# Designing a minibinder against a Capnocytophaga tetratricopeptide repeat protein

How does a small helical protein grip a surface that is both greasy and positively charged? This site on a tetratricopeptide repeat protein from Capnocytophaga mixes hydrophobic side chains with lysines and arginines, and much of it lies in loops. A binder has to find room among these groups and compensate for the water it displaces.

The target sequence is: MLRFCLLCCLIPLFVHGQSVEEIRKAYTSASTTKEHTAQFYQLMQGVSTNTPLLQAYKGAALMMYAKQSGKLRQSLKEGKALIESAIEKEPENIELRMVRLSVQEHLPKIVPYRSDIEEDRKYIHEHIAQQPQPLKKYIENYFKDK

The starting binder is: DAKEELRRIFRAYLQGDVGEEAVLSSFRSVFKNHGISVDEVEDLLKRARENKASLEETMEFVLLLLSDPE

The predicted pose of the binder on its target:
């Protein structure tokens, strides 16, 4: 009884405690293994999508996890819609462009969501110098040599 | 079953017993038998070629599509 109540108290703190910094950290490794992809997906399930940025990360989680979800087409469709809607709301937000770029570069090549790669790379290249830290470094790290 | 047929011919391809065209012909046959239009299969194969998707990647995605409830 007491142990169950303690778990319930921690769950609300976890949901309210998710920050952009924690999401960015998890996103950095989200594509490296199936387990990391699933962990990022679970993280984003607990996040309110009350900003375009959070909406885009949730869309990315859906698309990256789609092959493991048992709902391939539904997950790809919903994830794409979340990313595109977020960018439509904030078309000049460089972080949203990086999220779309990373999704399109890591999806299977036969998925018909690859047409914005060159546009988003160009946008990021042209605007990254004006970005404040820590955002600038976070985006620069995506482009580090493989 | 359709997934097993695709796995079998892909294994034969990897062993050098059949060519790539035999695998692609099996994609068309399996999709036709599942009510997926020829246009959808040809579009998928066109995207795979244009984007330089490997036959392995294409095979994996086809198997996932056949298992998708939608």
């Amino acid at each position: 009884m007491l142990r169950f109540c303690l778990l319930c108290c921690l769950i609300p703190l976890f949901v309210h405690g998710q920050s952009v910094e924690e999401i960015r950290k998890a996103y950095t490794s989200a594509s490296t293994t199936k387990e990391h992809t699933a962990q990022f997906y679970q993280l984003m399930q607990g996040v309110s999508t009350n900003t375009p940025l959070l909406q885009a990360y949730k869309g990315a989680a859906l698309m990256m996890y789609a092959k493991q979800s048992g709902k391939l087409r539904q997950s790809l469709k919903e994830g794409k819609a979340l990313i595109e809607s977020a960018i439509e709301k904030e078309p000049e937000n460089i972080e949203l462009r990086m999220v779309r770029l990373s999704v399109q570069e890591h999806l299977p090549k036969i998925v018909p969501y690859r047409s914005d790669i060159e546009e988003d790379r160009k946008y990021i290249h042209e605007h990254i110098a004006q970005q404040p830290q820590p955002l600038k470094k976070y985006i620069e790290n995506y482009f580090k040599d493989k | 079953d359709a997934k097993e047929e695709l796995r079998r011919i892909f294994r034969a391809y990897l062993q050098g017993d059949v060519g790539e065209e035999a695998v692609l012909s099996s994609f068309r046959s399996v999709f036709k038998n599942h009510g997926i239009s020829v246009d959808e299969v040809e579009d998928l194969l066109k995207r795979a070629r244009e984007n330089k998707a490997s036959l392995e990647e294409t095979m994996e995605f086809v198997l996932l599509l056949l298992s998708d409830p939608e």

All structures here are predicted, and every gain or loss in binding is computed from them rather than measured.

At the outset, the binder's third and fourth helices face two target patches, one around Lys67, Leu72 and Arg73, the other a loop from Pro108 to Pro112. Each trial changes the best binder so far, called the reference.

1. What happens with Arg47Trp and Leu65Val together? The modelled interaction gets much weaker. In the reference, binder Arg47 hydrogen-bonds to the backbone of target Ile110 and rests on Pro112, while binder Leu65 lies against target Leu72 and Arg73. The variant cannot be placed reliably, so neither change can be singled out, and both are dropped.

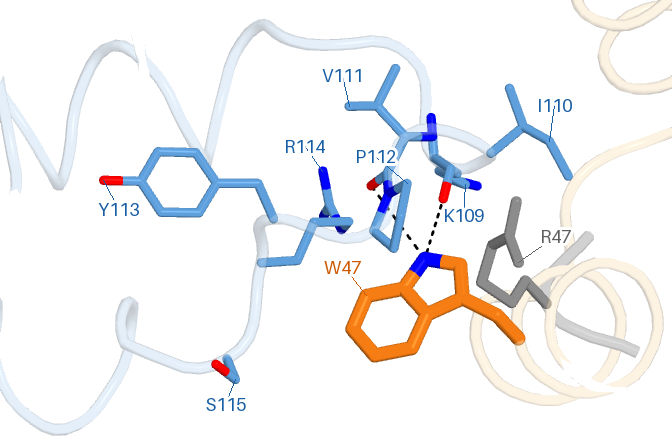
Arg47Trp, with the old side chain gray, the new one orange and target residues Lys109 to Ser115 blue. Only one of the repeated predictions is pictured each time, with dashes for its possible hydrogen bonds; the text goes by what most predictions agree on, which may be fewer bonds.

2. What does Arg47Ser do? It strengthens the modelled interaction and becomes part of the reference. On the third helix, serine keeps arginine's contacts, adds hydrogen bonds to the backbone of target Lys109 and Val111, and nestles against Ile110. A short hydroxyl side chain probably lets the loop come closer. The gain comes even though binder Glu57 loses its loop contacts and Glu60 its salt bridge to target Lys67.

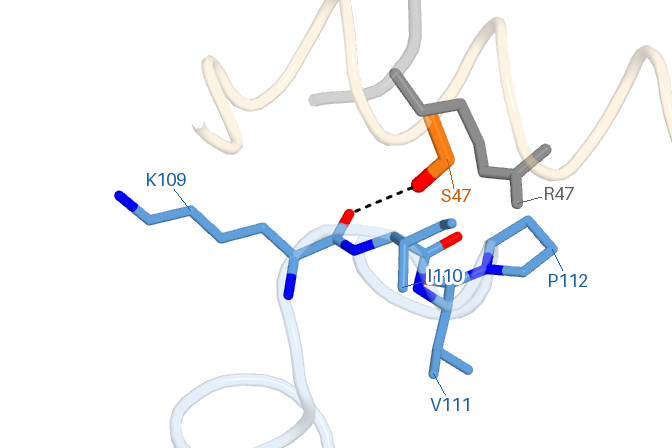
Arg47Ser beside target Lys109, Ile110, Val111 and Pro112.

3. How does Glu40Lys fare? Predicted binding weakens, so glutamate stays. In the reference, this third-helix residue forms salt bridges with target Arg73 and Lys77, whereas lysine finds no lasting partner. Reversing the charge probably replaces attraction with repulsion.

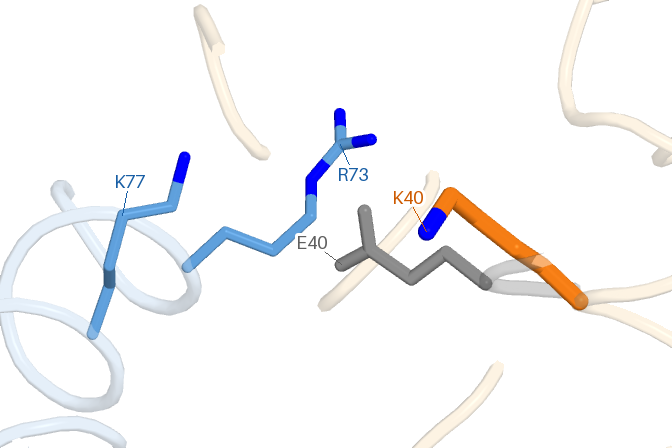
Glu40Lys with target Arg73 and Lys77.

4. Does Ala22Glu make a difference? The modelled interaction is essentially unchanged, and the reference stands. Neither residue makes steady contact with the target from this spot on the second helix, so the added charge is presumably too remote to matter.

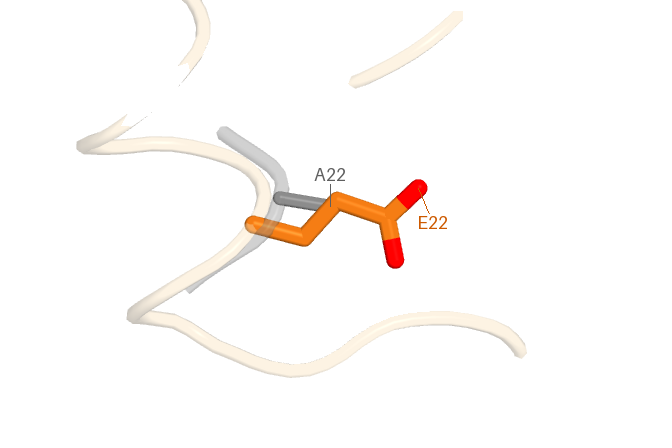
Ala22Glu, with no target residue close enough to draw.

5. What comes of pairing Ile36Met with Ser47Phe? The predicted interaction is far weaker, and both are discarded. Binder Ile36, in a loop, leans on target Arg73, a contact methionine loses. Phenylalanine spreads over target Ile110, Val111, Pro112 and Arg114, but gives up serine's hydrogen bonds. Extra packing may be a poor substitute for those bonds, though either change could be responsible.

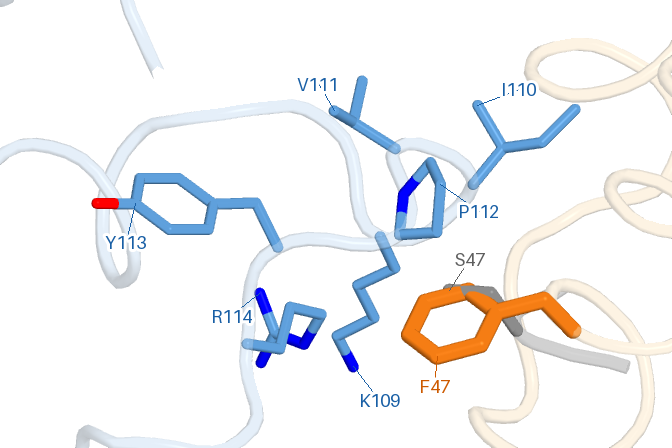
Ser47Phe beside target residues Lys109 to Arg114.

6. And Leu44Tyr with Leu64Ala? The modelled interaction gets stronger, making this the new reference. Tyrosine on the third helix covers target Ile110 and Pro112, as leucine did. On the fourth, Leu64 pressed against target Lys67, while alanine only grazes Lys67 and Leu72. Binder Ser47 and Asn51 also lose hydrogen bonds, to target Ile110 and Lys109 respectively. These contacts do not explain the gain or reveal which change supplies it.

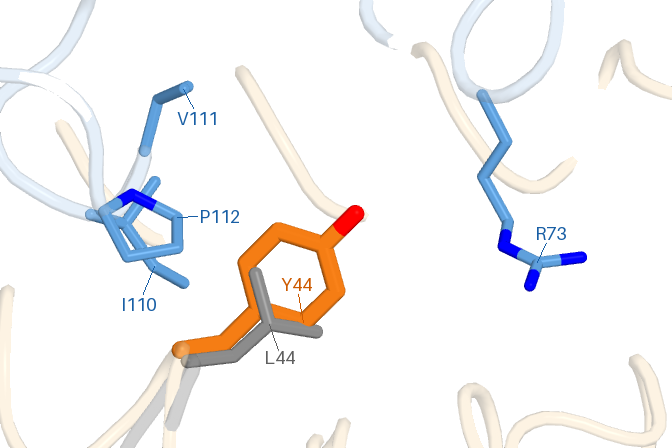
Leu44Tyr with target Arg73, Ile110, Val111 and Pro112.

7. Where do Asn51Pro and Leu65Gln lead? To a much weaker modelled interaction, so neither is kept. Binder Asn51 had rested against target Lys109 and Arg114, and binder Leu65 against target Arg73; the variant has no dependable placement. Proline may disrupt the third helix, and polar glutamine may spoil a greasy contact, but their effects cannot be separated.

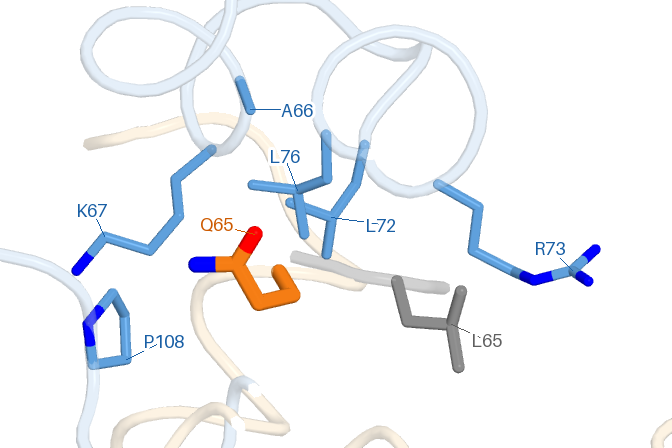
Leu65Gln, with the variant laid onto the earlier pose, near target Lys67, Leu72, Arg73 and Leu76.

8. What is the effect of Glu60Asp plus Glu70Gln? Predicted binding strengthens, and both are carried forward. Neither glutamate had a steady target contact in the reference. Now Asp60, on the fourth helix, brushes target Lys67, and the binder's terminal Gln70 brushes target Arg73. Such faint contacts leave the improvement unexplained.

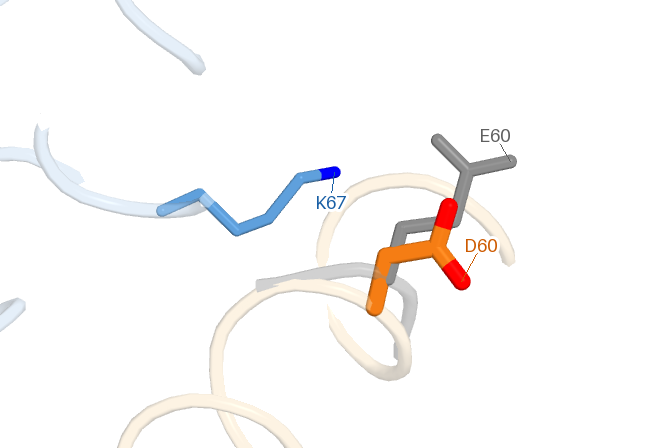
Glu60Asp with target Lys67.

9. How does the design respond to Thr58Val? The modelled interaction holds about level, and threonine stays. Replacing a hydroxyl with a methyl turns this fourth-helix residue's glancing contact with target Ile110 into proper packing. Losses elsewhere, including those of binder Gly35 and Leu65 with target Arg73, may offset it.

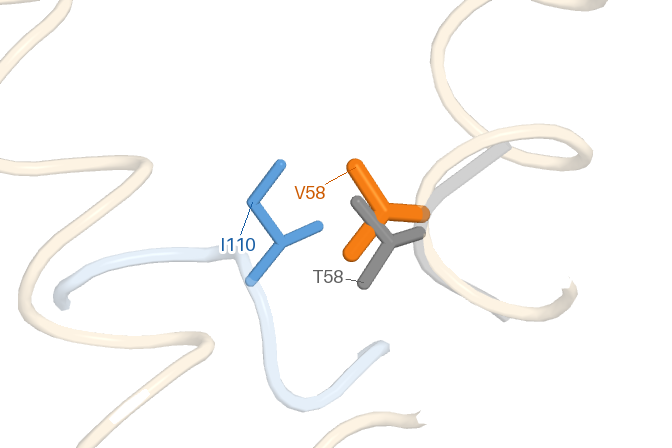
Thr58Val beside target Ile110.

10. What about Glu57Ala? The modelled interaction weakens, and the change is dropped. In the current reference, Glu57 on the fourth helix again lies against target Pro108 and Lys109 and hydrogen-bonds to the latter's backbone. Alanine loses these contacts along with the negative charge, and either loss could matter.

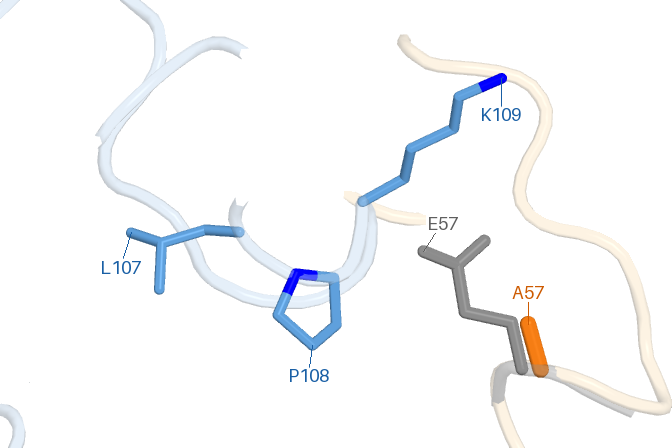
Glu57Ala with target Leu107, Pro108 and Lys109.

11. Do Glu20Arg and Glu57Asp shift the balance? Predicted binding stays about the same, so the reference is retained. Position 20, on the binder's second helix, has no steady target contact either way. Asp57 loses glutamate's hydrogen bond and merely skims target Pro108. Set beside the alanine result, this suggests that negative charge near target Lys109 matters more than the exact contacts.

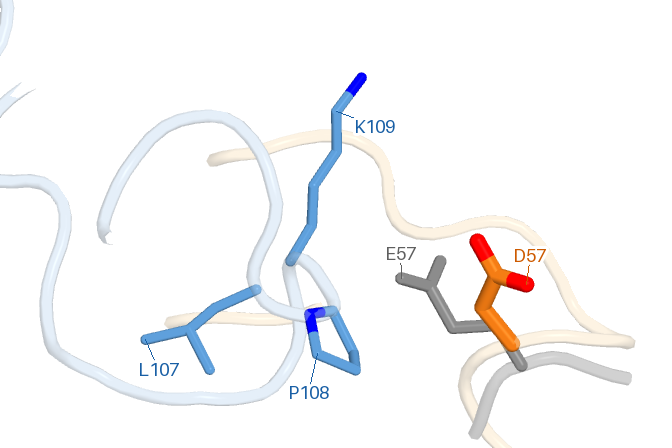
Glu57Asp beside target Leu107, Pro108 and Lys109.

12. What if Thr58Val is combined with Val62Phe? The modelled interaction gets weaker, and neither is adopted. Both fourth-helix positions go from scarcely reaching target Ile110 to sitting against it. Since Thr58Val alone is neutral, suspicion falls on phenylalanine or the combination, perhaps through crowding.

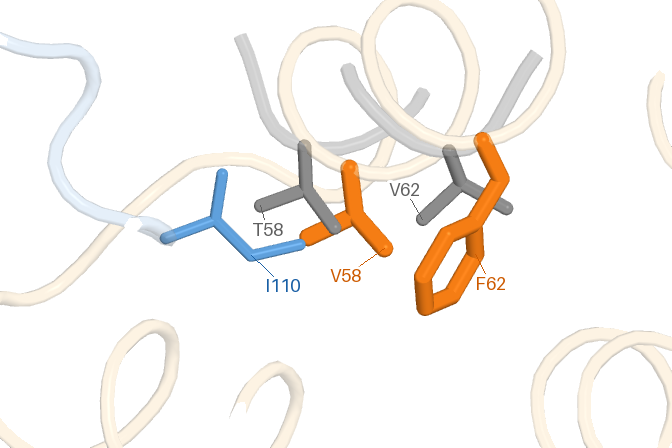
Thr58Val and Val62Phe with target Ile110.

13. How do Asp43Asn and Ala48Lys fare together? Predicted binding becomes far weaker, and the reference stands. On the third helix, Asn43 loses aspartate's contact with target Pro112. Binder Ala48 had tucked against target Ile110, whereas lysine brings a positive charge close to target Lys109. Binder Gly35, Ile36 and Glu40 all let go of target Arg73, suggesting a disturbance across the interface.

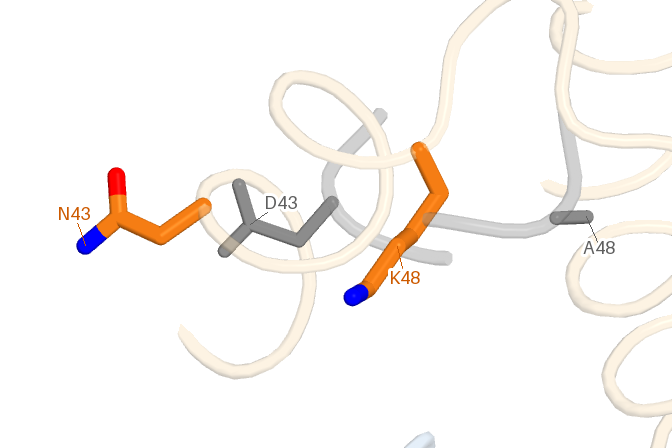
Ala48Lys and Asp43Asn, with the old binder laid onto the new pose and no target residue close enough to draw.

14. What follows from Glu40Gln with Ala48Arg? The modelled interaction weakens sharply, and both are rejected. Neutral glutamine loses the salt bridge to target Arg73, arginine loses alanine's contact with target Ile110, and the binder shifts position. Lost attraction and added positive bulk are both plausible causes.

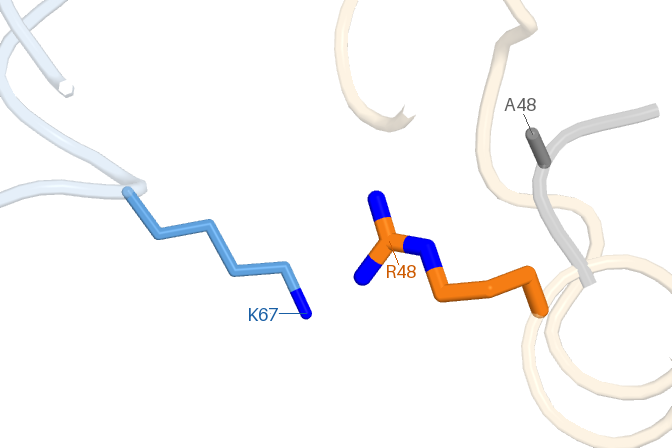
Ala48Arg, with the old binder laid onto the new pose and target Lys67 drawn.

15. What does Ala48Lys do alone? It makes the modelled interaction far weaker, so alanine stays. Lysine again sits near the like charge of target Lys109 instead of against Ile110, and binder Gly35 and Glu40 lose their bonds to target Arg73. This change is thus enough for a large loss without Asp43Asn. Size, charge or both may be responsible, which would also fit the arginine result.

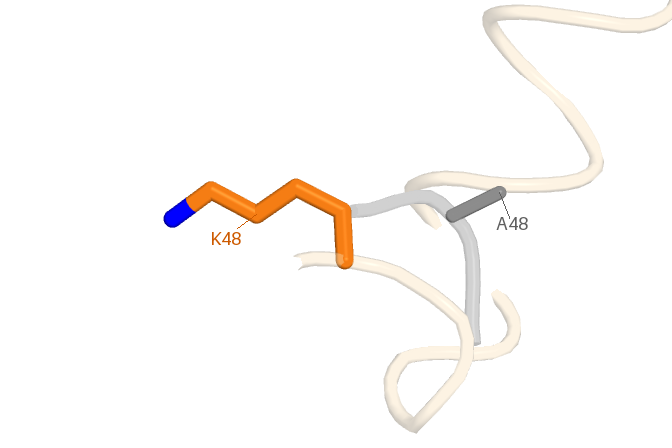
Ala48Lys, with the old binder laid onto the new pose and no target residue near enough to show.

16. How does Phe61Trp turn out? The predicted interaction is weaker, and phenylalanine remains. From the fourth helix, Phe61 spans both target patches, touching Leu72, Leu76, Ile110 and Val111. Tryptophan keeps these and adds target Pro108, so the contacts alone do not explain the loss. Its larger ring may fit less comfortably.

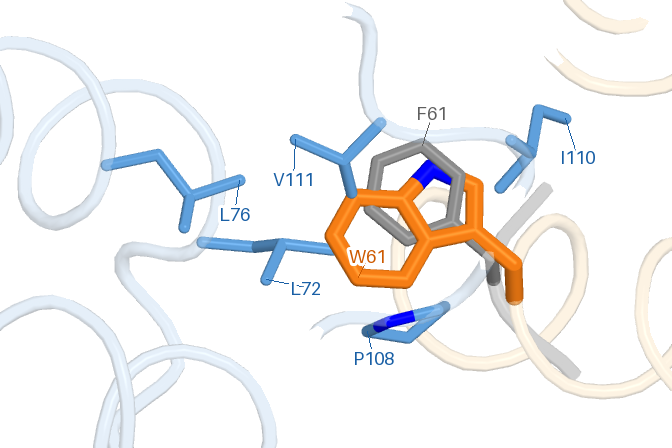
Phe61Trp among target Leu72, Leu76, Pro108, Ile110 and Val111.

17. What do Val38Pro and Lys52Gly bring? No appreciable difference in the modelled interaction, and neither is kept. Position 38 on the binder's third helix has no lasting target contact before or after, and loop position 52 only grazes target Lys109 with either residue. Both seem peripheral.

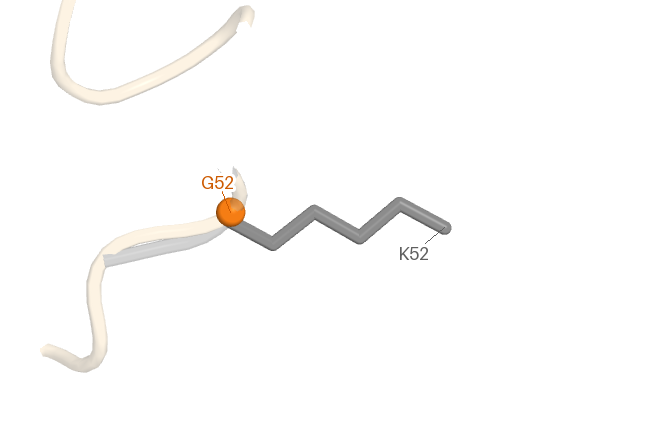
Lys52Gly, with no target residue within drawing range.

18. What results from Asp43Ile with Glu57Asp? Modelled binding is about as strong as before, leaving the reference in place. Isoleucine rests on target Pro112 as aspartate did, so that contact apparently needs no charge. Binder Asp57 again gives up the hydrogen bond to target Lys109 and just reaches Pro108, consistent with its charge being the useful feature.

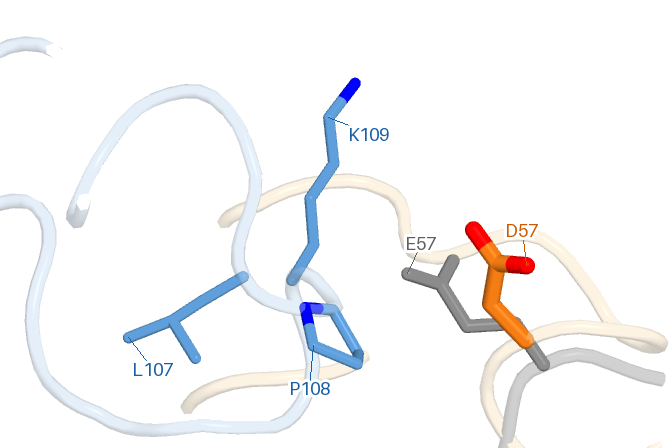
Glu57Asp near target Leu107, Pro108 and Lys109.

The best design overall comes from trial 8 and carries Leu44Tyr, Arg47Ser, Glu60Asp, Leu64Ala and Glu70Gln. Its modelled interaction is far stronger than the starting binder's, and its interface is predicted with confidence.

Its sequence is: DAKEELRRIFRAYLQGDVGEEAVLSSFRSVFKNHGISVDEVEDYLKSARENKASLEETMDFVLALLSDPQ

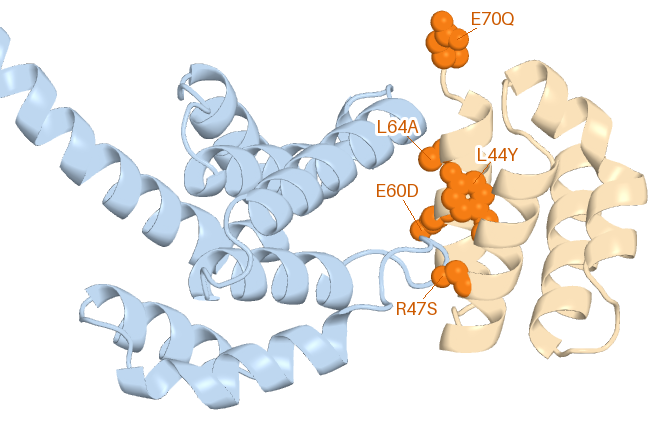
The final complex, with the target pale blue, the binder pale orange and side chains that differ from the start as orange spheres.

So what does this target want? Along its Pro108 to Pro112 loop, the predictions favor a small hydrogen-bonding serine at binder position 47, a compact alanine at 48 and an acidic residue at 57. Binder Tyr44 covers target Ile110 and Pro112, although its benefit cannot be separated from that of Ala64. Likewise, binder Asp60 and Gln70 are supported only as a pair.

Toward the other patch, the predictions favor glutamate at binder position 40 to pair with target Arg73, and phenylalanine at 61 to bridge the hydrophobic surfaces. Binder Gly35, Ile36, Leu65 and Asp68 complete the contacts around target Leu72 and Arg73. The predictions argue against positive residues at binder positions 40 and 48 and a larger ring at 61, and, less certainly because the changes come in pairs, against aromatic bulk at 47 or 62 and proline at 51.